# Mutations in a minibinder against Protein NATD1

The target is Protein NATD1 from Tetranychidae.

Target sequence: MAYVRGTLRSLLEMPLKSAPPMVKLNLSTLSVHHDQDSNEFTISCGKGGDKAVLNYEYLANDLVELYHTEVPVTCRGQGVAKLLAQAAFQFVVDNNLRAKVTCTYLQRFLSKNPEREFLKHVVS

Starting minibinder: QDFLAELARLSPEERAAVLEMLREAKRRLRAAGIDIAAPGENENRVEARRAVRRAARGNEFAIRFARRLLRSESFGRQLRRLLEAQ

Modelled complex:
């Protein structure tokens, strides 16, 4: 790994720790993008533009169904599915929505991360 | 889940709306250079979901069909079969 800071030319090759600009690292959630027109959260995380995605759909004005999460092989090992889940549930909380969780990954996420703030918005 | 069979069981009005949605989704994918028959590509599936969702807008029969299709565990395979059928 070429992270000898004296040369500084491998600045961004360091394993995503707090690179010299703390500003760059302060996005611990990395680039979670929320496209409200497509009802999805994405993270660009693989070579060639591969994206991890979480899809949702409104069932009513105050009710969303979280129905699909997909992480391509090139995005694995970076915790991106957890980041997507956290962003989606925070969106649910921030907008005072009810969430029907039919995606199996997200069901497991809630089992393993039973935060009361998220759970009180979840409907069956 | 057999979406070809579901399509065949729809009323003529519902089926016409879904076929128009599928034609539009196919058009969008071709315009984007996306081949959903290509193996294993996540970005193609992401774009295919977007194309289906956008193609269904404005028609309640298409929206209902698309909702079921988008939730399928085999979305990519089912969409490919639907598009190859017409």
């Amino acid at each position: 790994m070429a992270y000898v800071r004296g040369t500084l030319r491998s600045l961004l090759e360091m394993p995503l720790k707090s690179a010299p600009p703390m500003v760059k690292l302060n996005l611990s959630t990395l680039s979670v993008h929320h496209d409200q027109d497509s009802n999805e959260f994405t993270i660009s995380c693989g070579k060639g533009g591969d994206k991890a995605v979480l899809n949702y759909e409104y069932l009513a004005n105050d009710l969303v169904e979280l129905y699909h999460t997909e992480v391509p092989v090139t995005c694995r090992g970076q915790g991106v599915a957890k980041l997507l889940a956290q962003a989606a549930f925070q969106f649910v909380v921030d907008n005072n929505l009810r969430a029907k969780v039919t995606c199996t990954y997200l069901q497991r996420f809630l089992s393993k991360n039973p935060e009361r703030e998220f759970l009180k918005h979840v409907v069956s | 889940q057999d979406f070809l069979a579901e399509l065949a069981r729809l009323s003529p009005e519902e089926r016409a709306a879904v076929l128009e949605m599928l034609r539009e989704a196919k058009r969008r994918l071709r315009a984007a250079g996306i081949d959903i028959a290509a193996p294993g590509e996540n970005e193609n599936r992401v774009e295919a979901r977007r194309a289906v969702r956008r193609a269904a807008r404005g028609n309640e029969f298409a929206i209902r069909f698309a909702r079921r299709l988008l939730r399928s565990e085999s979305f990519g395979r089912q969409l490919r079969r639907l598009l190859e059928a017409q």

All structures and binding effects described here, however plausible, are computed predictions rather than measurements.

## Binder helix 3 and the target surface

The first mutant is Glu43Gln, in binder helix 3, where Glu43 only grazes target Gly48 and Gly49. Against the target, it is predicted to perform far better than the starting design, and it becomes the working design. Gln43 makes the same faint contacts, while the salt bridge to target Glu57 passes from binder Arg53 to Arg71. Removing a negative charge near target Asp50 may help, though the local contacts do not explain the gain.

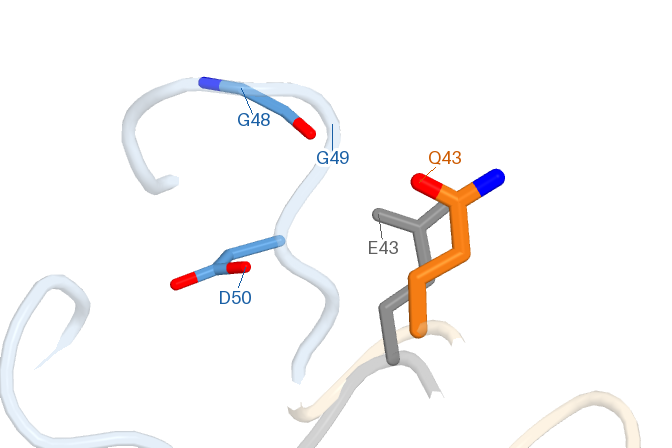
Glu43Gln near target Gly48, Gly49 and Asp50, with the old side chain gray, the new one orange and target residues blue. In every panel, a dashed line is a polar contact in that particular model; the text goes by what most predictions agree on, which may be fewer bonds.

Arg49Glu reverses the charge of a helix 3 residue that lies against target His68 and hydrogen-bonds to it. Predicted affinity worsens sharply. The mutant has no reliable placement, plausibly because glutamate loses the His68 contact and brings negative charge near target Glu70.

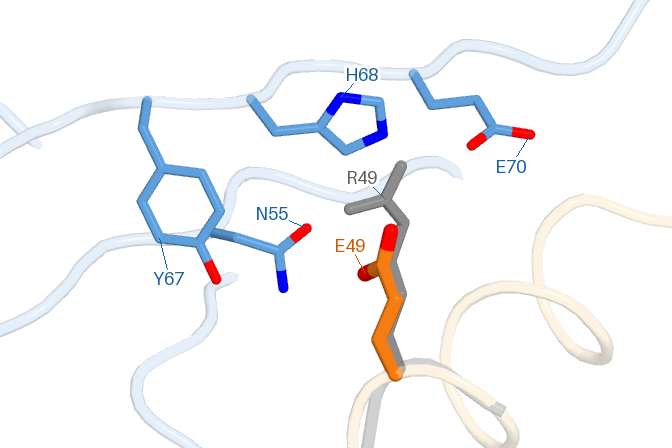
Arg49Glu overlaid on the earlier pose, with target Asn55, Tyr67, His68 and Glu70.

Val46Thr alters a helix 3 residue in marginal contact with target Glu40. This mutant will presumably bind much more weakly than the working design. Its position on the target is uncertain. Threonine is about the size of valine, so its hydroxyl may be the problem, suggesting a preference for a nonpolar side chain.

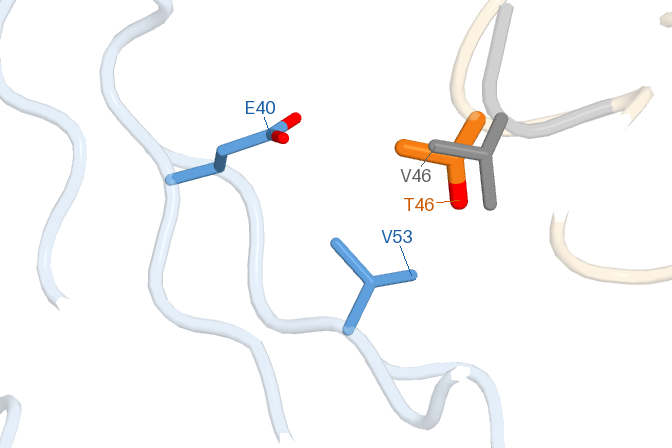
Val46Thr superimposed on the earlier pose, beside target Glu40 and Val53.

Asn42Arg replaces a helix 3 residue that rests against target Asp50 and Pro72 and hydrogen-bonds to the backbone of Lys51. The mutant is predicted to fare far worse than the working design. No dependable binding mode emerges, and the long arginine probably cannot reproduce the short amide's fit.

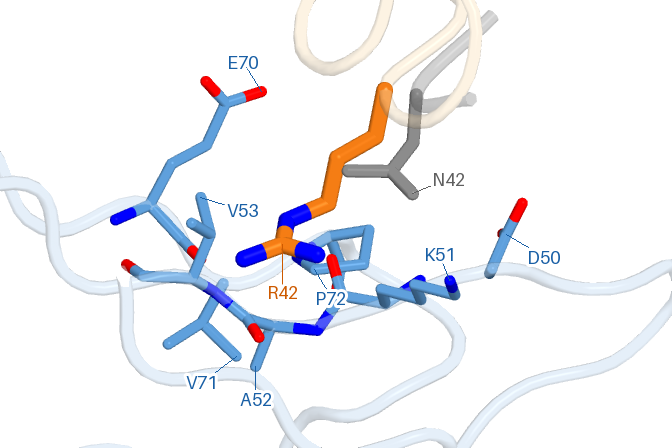
Asn42Arg placed on the earlier pose, near target Asp50, Lys51 and Pro72.

## The target's acidic strands and Asp37 loop

Arg71Phe lies in the binder loop after helix 4, where Arg71 forms salt bridges with target Glu57 and Glu65 and leans on Tyr67. Modelled affinity drops steeply, and the complex is poorly defined. A phenyl ring could meet the tyrosine but cannot pair with the glutamates, which likely accounts for the loss.

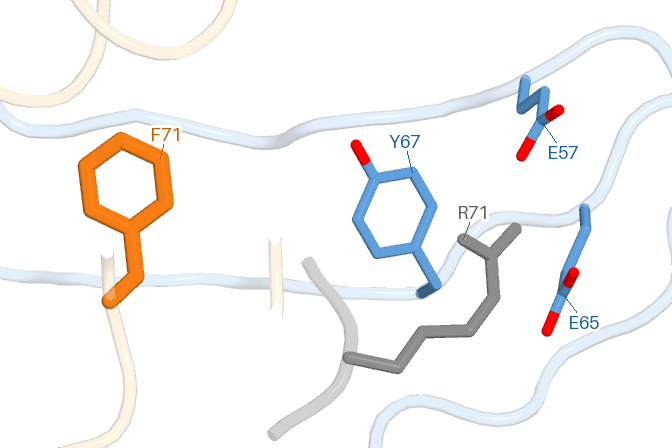
Arg71Phe overlaid on the earlier pose, with target Glu57, Glu65 and Tyr67.

Arg50Asn + Arg53His changes two helix 3 residues. Arg50 forms a salt bridge with target Glu40, despite the like charge of nearby Lys51, while Arg53 hydrogen-bonds to the backbone of target Asp37 and contacts Ser38 and Asn39. Much weaker binding is expected than for the working design. The mutant finds no convincing orientation. Losing the Glu40 pairing is a possible cause, but the two effects cannot be separated.

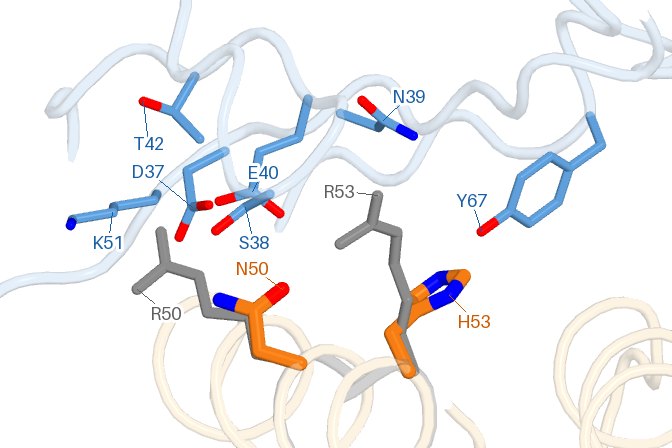
Arg50Asn + Arg53His on the earlier pose, with target Asp37, Ser38, Asn39, Glu40 and Lys51.

Gln43Thr + Arg53Phe alters both the light contact with target Gly48 and Gly49 and the contacts with Asp37, Ser38 and Asn39. Predicted performance falls far below that of the working design, with no trustworthy placement. A bulky ring may suit this polar patch poorly, although the threonine could also contribute.

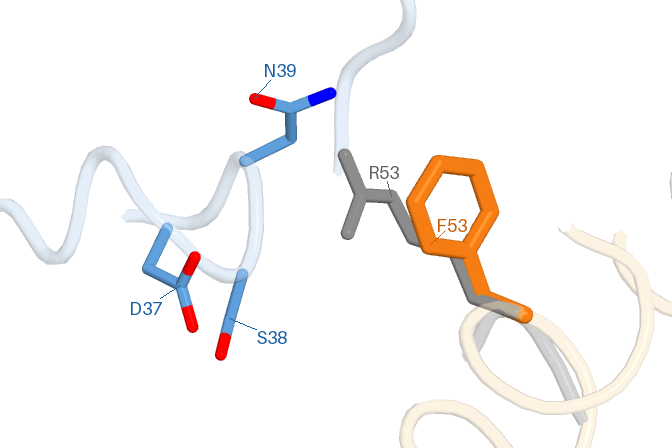
Arg53Phe from the double mutant, laid on the earlier pose beside target Asp37, Ser38 and Asn39.

## Around target His68, Glu70 and Pro72

Arg45His replaces the helix 3 arginine that forms a salt bridge with target Glu70. Computed affinity worsens greatly, and the binding mode is unresolved. Histidine is shorter and mostly neutral, so it probably cannot sustain the ion pair.

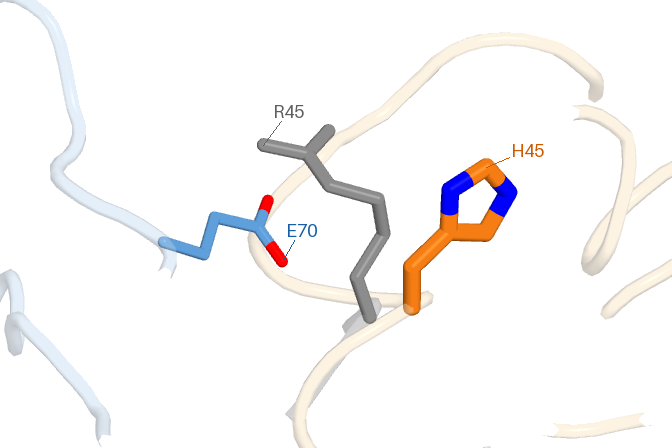
Arg45His with target Glu70.

Asn42Ile + Arg49His changes the residues that hydrogen-bond to the target's Lys51 backbone and to His68, respectively. The mutant will presumably bind far more weakly than the working design. It cannot be positioned with confidence. Isoleucine has no side-chain hydrogen bond to offer and histidine lacks arginine's reach, so either could be responsible.

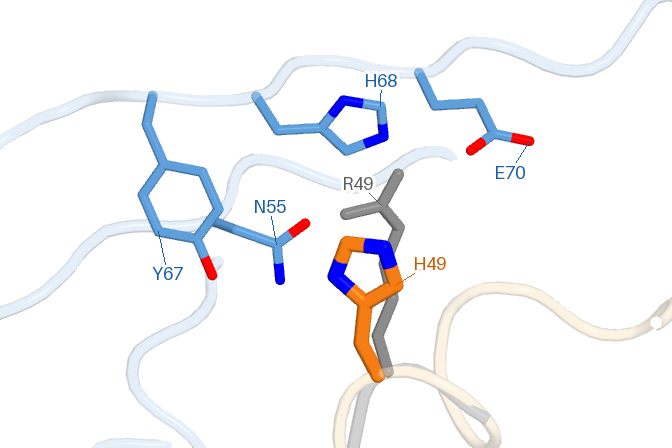
Arg49His from the double mutant, laid on the earlier pose near target Asn55, Tyr67, His68 and Glu70.

Asn42Ser shortens the side chain that meets target Asp50, Lys51 and Pro72. Against the target, it is predicted to do much worse than the working design, and its docking is uncertain. Since serine, like arginine, substitutes poorly, the site seems to need asparagine's particular length and amide geometry.

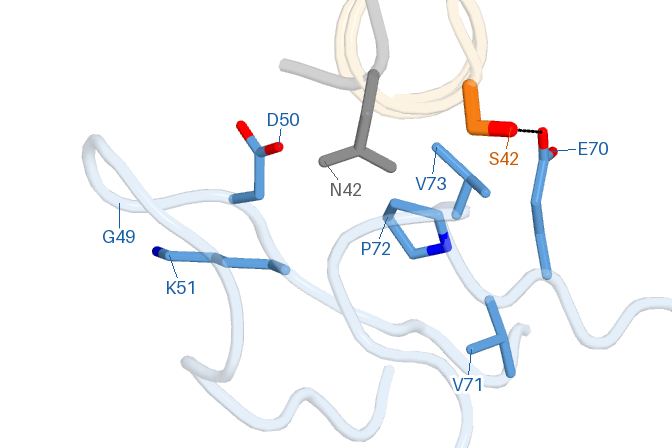
Asn42Ser among target Asp50, Lys51, Glu70 and Pro72.

## Arginines along the binder face

Arg50Gln + Arg71Gln neutralizes the partner of target Glu40 and the partner of Glu57 and Glu65. Predicted affinity declines sharply, and no reliable complex results. Glutamine can hydrogen-bond but cannot form salt bridges, so lost charge pairing is a likely cause, with each position's share unknown.

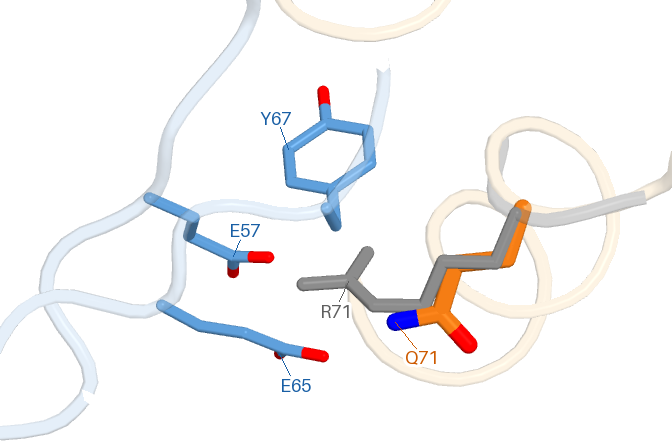
Arg71Gln from the double mutant, overlaid on the earlier pose with target Glu57, Glu65 and Tyr67.

Val46Leu + Arg49Lys makes conservative changes to the residues that skim target Glu40 and bond to His68. Binding is expected to be much weaker than in the working design, and the orientation is in doubt. Lysine keeps the charge but lacks the flat guanidinium group, while leucine branches differently from valine. Either difference might spoil the fit.

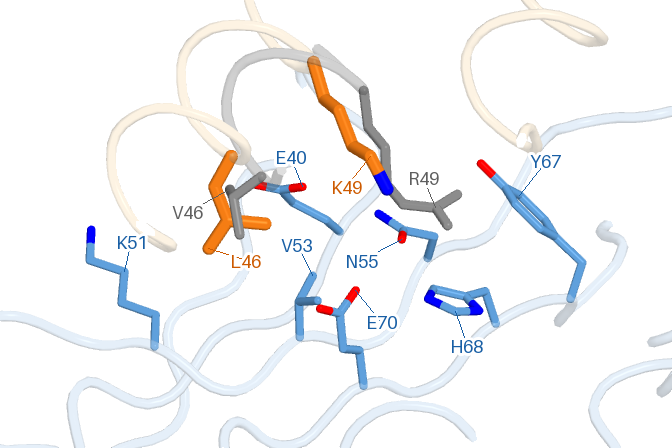
Val46Leu + Arg49Lys with target Glu40, Val53, His68 and Glu70.

Arg53Tyr replaces the residue that contacts target Asp37, Ser38 and Asn39. The mutant is predicted to perform far worse than the working design and has no well-defined placement. Histidine and phenylalanine here also appear in poorly performing mutants, suggesting that rings are hard to accommodate against this loop.

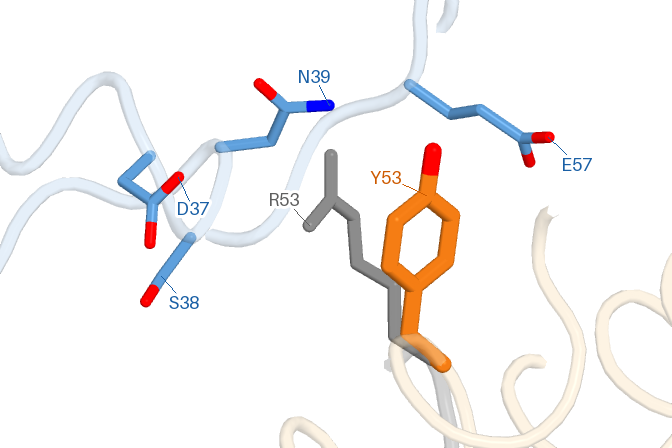
Arg53Tyr superimposed on the earlier pose, with target Asp37, Ser38, Asn39 and Glu57.

Arg45Ser + Arg54Gln changes the partner of target Glu70 and a helix 3 residue that hydrogen-bonds to target Ser38. Modelled affinity worsens greatly, leaving the binding mode unclear. As with Arg45His, loss of the Glu70 salt bridge could suffice, so little can be inferred about position 54.

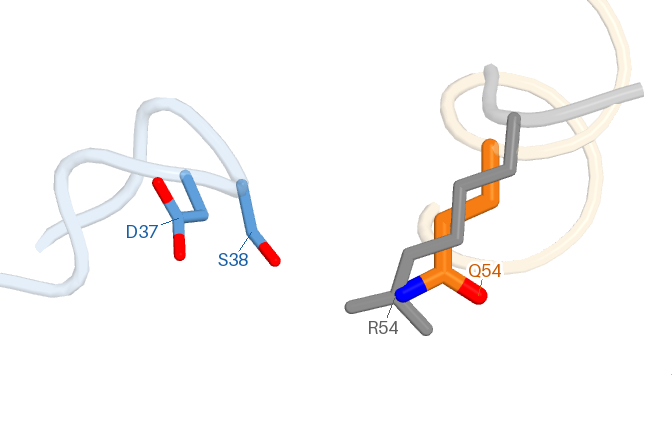
Arg54Gln from the double mutant, beside target Asp37 and Ser38.

## The middle and end of helix 3

Val46Ile + Arg53Ala enlarges the residue that brushes target Glu40 and trims the one that contacts Asp37, Ser38 and Asn39. The mutant will presumably bind much more strongly than the working design, and both mutations are carried forward. Ile46 now sits against target Val53, while Ala53 makes no lasting contact. Binder Arg50 gains contact with target Ser38, and Arg67 in helix 4 with target Leu59. Isoleucine may improve hydrophobic packing, and alanine may let the helix settle where rings would crowd it, but neither mutation is tested alone.

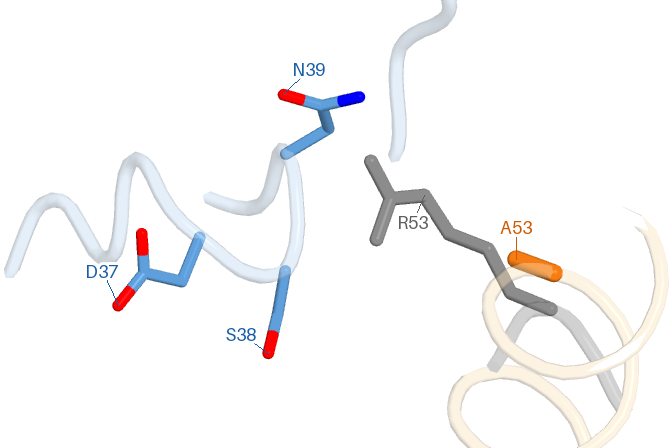
Arg53Ala from the double mutant, with target Asp37, Ser38 and Asn39.

Arg49Gln puts a neutral amide in place of the arginine that lies along and hydrogen-bonds to target His68. Predicted performance is far worse than that of the new working design, and the mutant cannot be placed reliably. Together with the other substitutions here, this suggests a need for arginine's combination of reach, charge and shape.

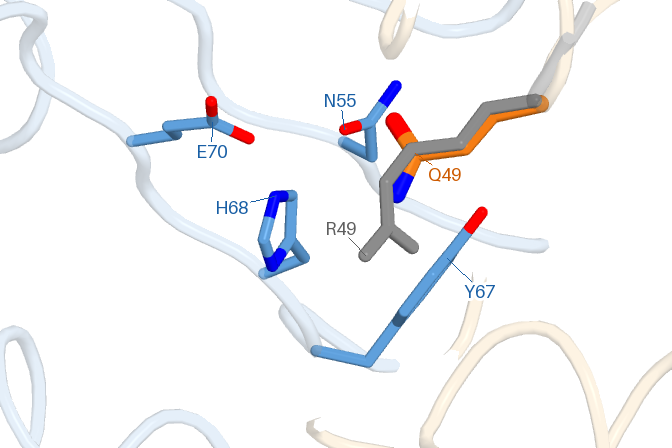
Arg49Gln overlaid on the earlier pose, with target Asn55, Tyr67, His68 and Glu70.

Arg54Tyr alters a residue that now only glances off target Asp37. Predicted affinity falls steeply. Tyr54 makes no persistent contact, and the binder shifts, separating its Asn42 from target Asp50 and its Arg67 from target Leu59. The faint original contact does not explain so large a loss, though positive charge near Asp37 may help orient the helix.

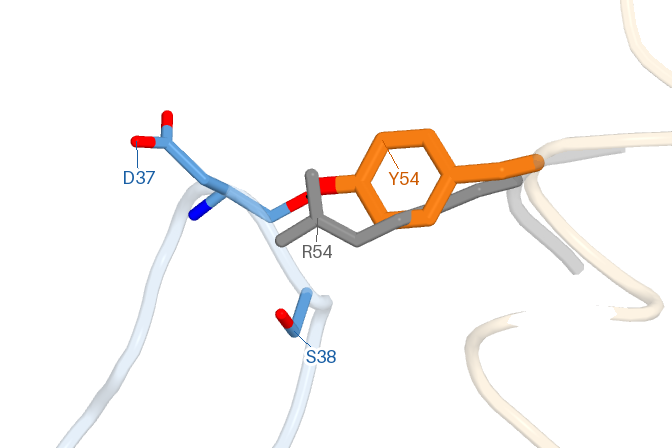
Arg54Tyr beside target Asp37 and Ser38.

## What the target favors

The best design is Glu43Gln + Val46Ile + Arg53Ala, predicted to bind far better than the starting design through a confidently modelled interface.

Final minibinder: QDFLAELARLSPEERAAVLEMLREAKRRLRAAGIDIAAPGENQNRIEARRAVARAARGNEFAIRFARRLLRSESFGRQLRRLLEAQ

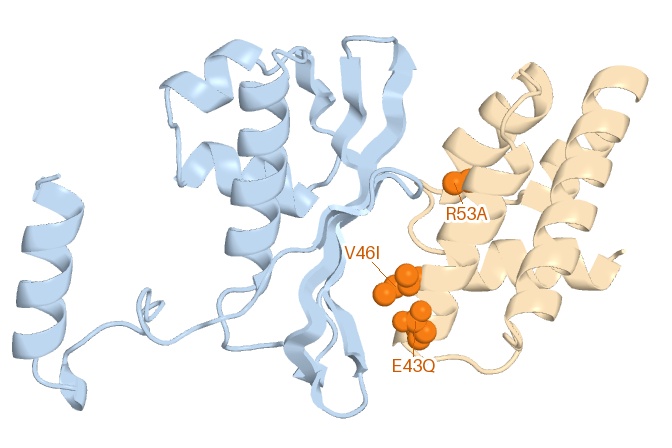
The final complex, with the target pale blue, the binder pale orange and side chains that differ from the start as orange spheres.

The predictions favor a binder that meets this acidic surface with arginines. Binder Arg45 pairs with target Glu70, Arg50 with Glu40, and Arg71 with Glu57 and Glu65, while Arg49 engages His68. Evidence for Arg50 comes only from double mutants. Binder Asn42 supplies a short amide for the target's Lys51 backbone, and the nonpolar Ile46 covers target Val53. Untested supporting contacts link binder Arg57 to the target's Asp37 backbone, Arg67 to Glu57 and Leu59, and Leu70 to Tyr67.

At the binder's edges, the predictions favor glutamine over glutamate at 43, alanine at 53 when combined with Ile46, and keeping arginine at 54. They disfavor replacing Asn42 or the arginines at 45, 49, 50 and 71, adding a polar group at 46, and placing aromatic rings at 53 or 54.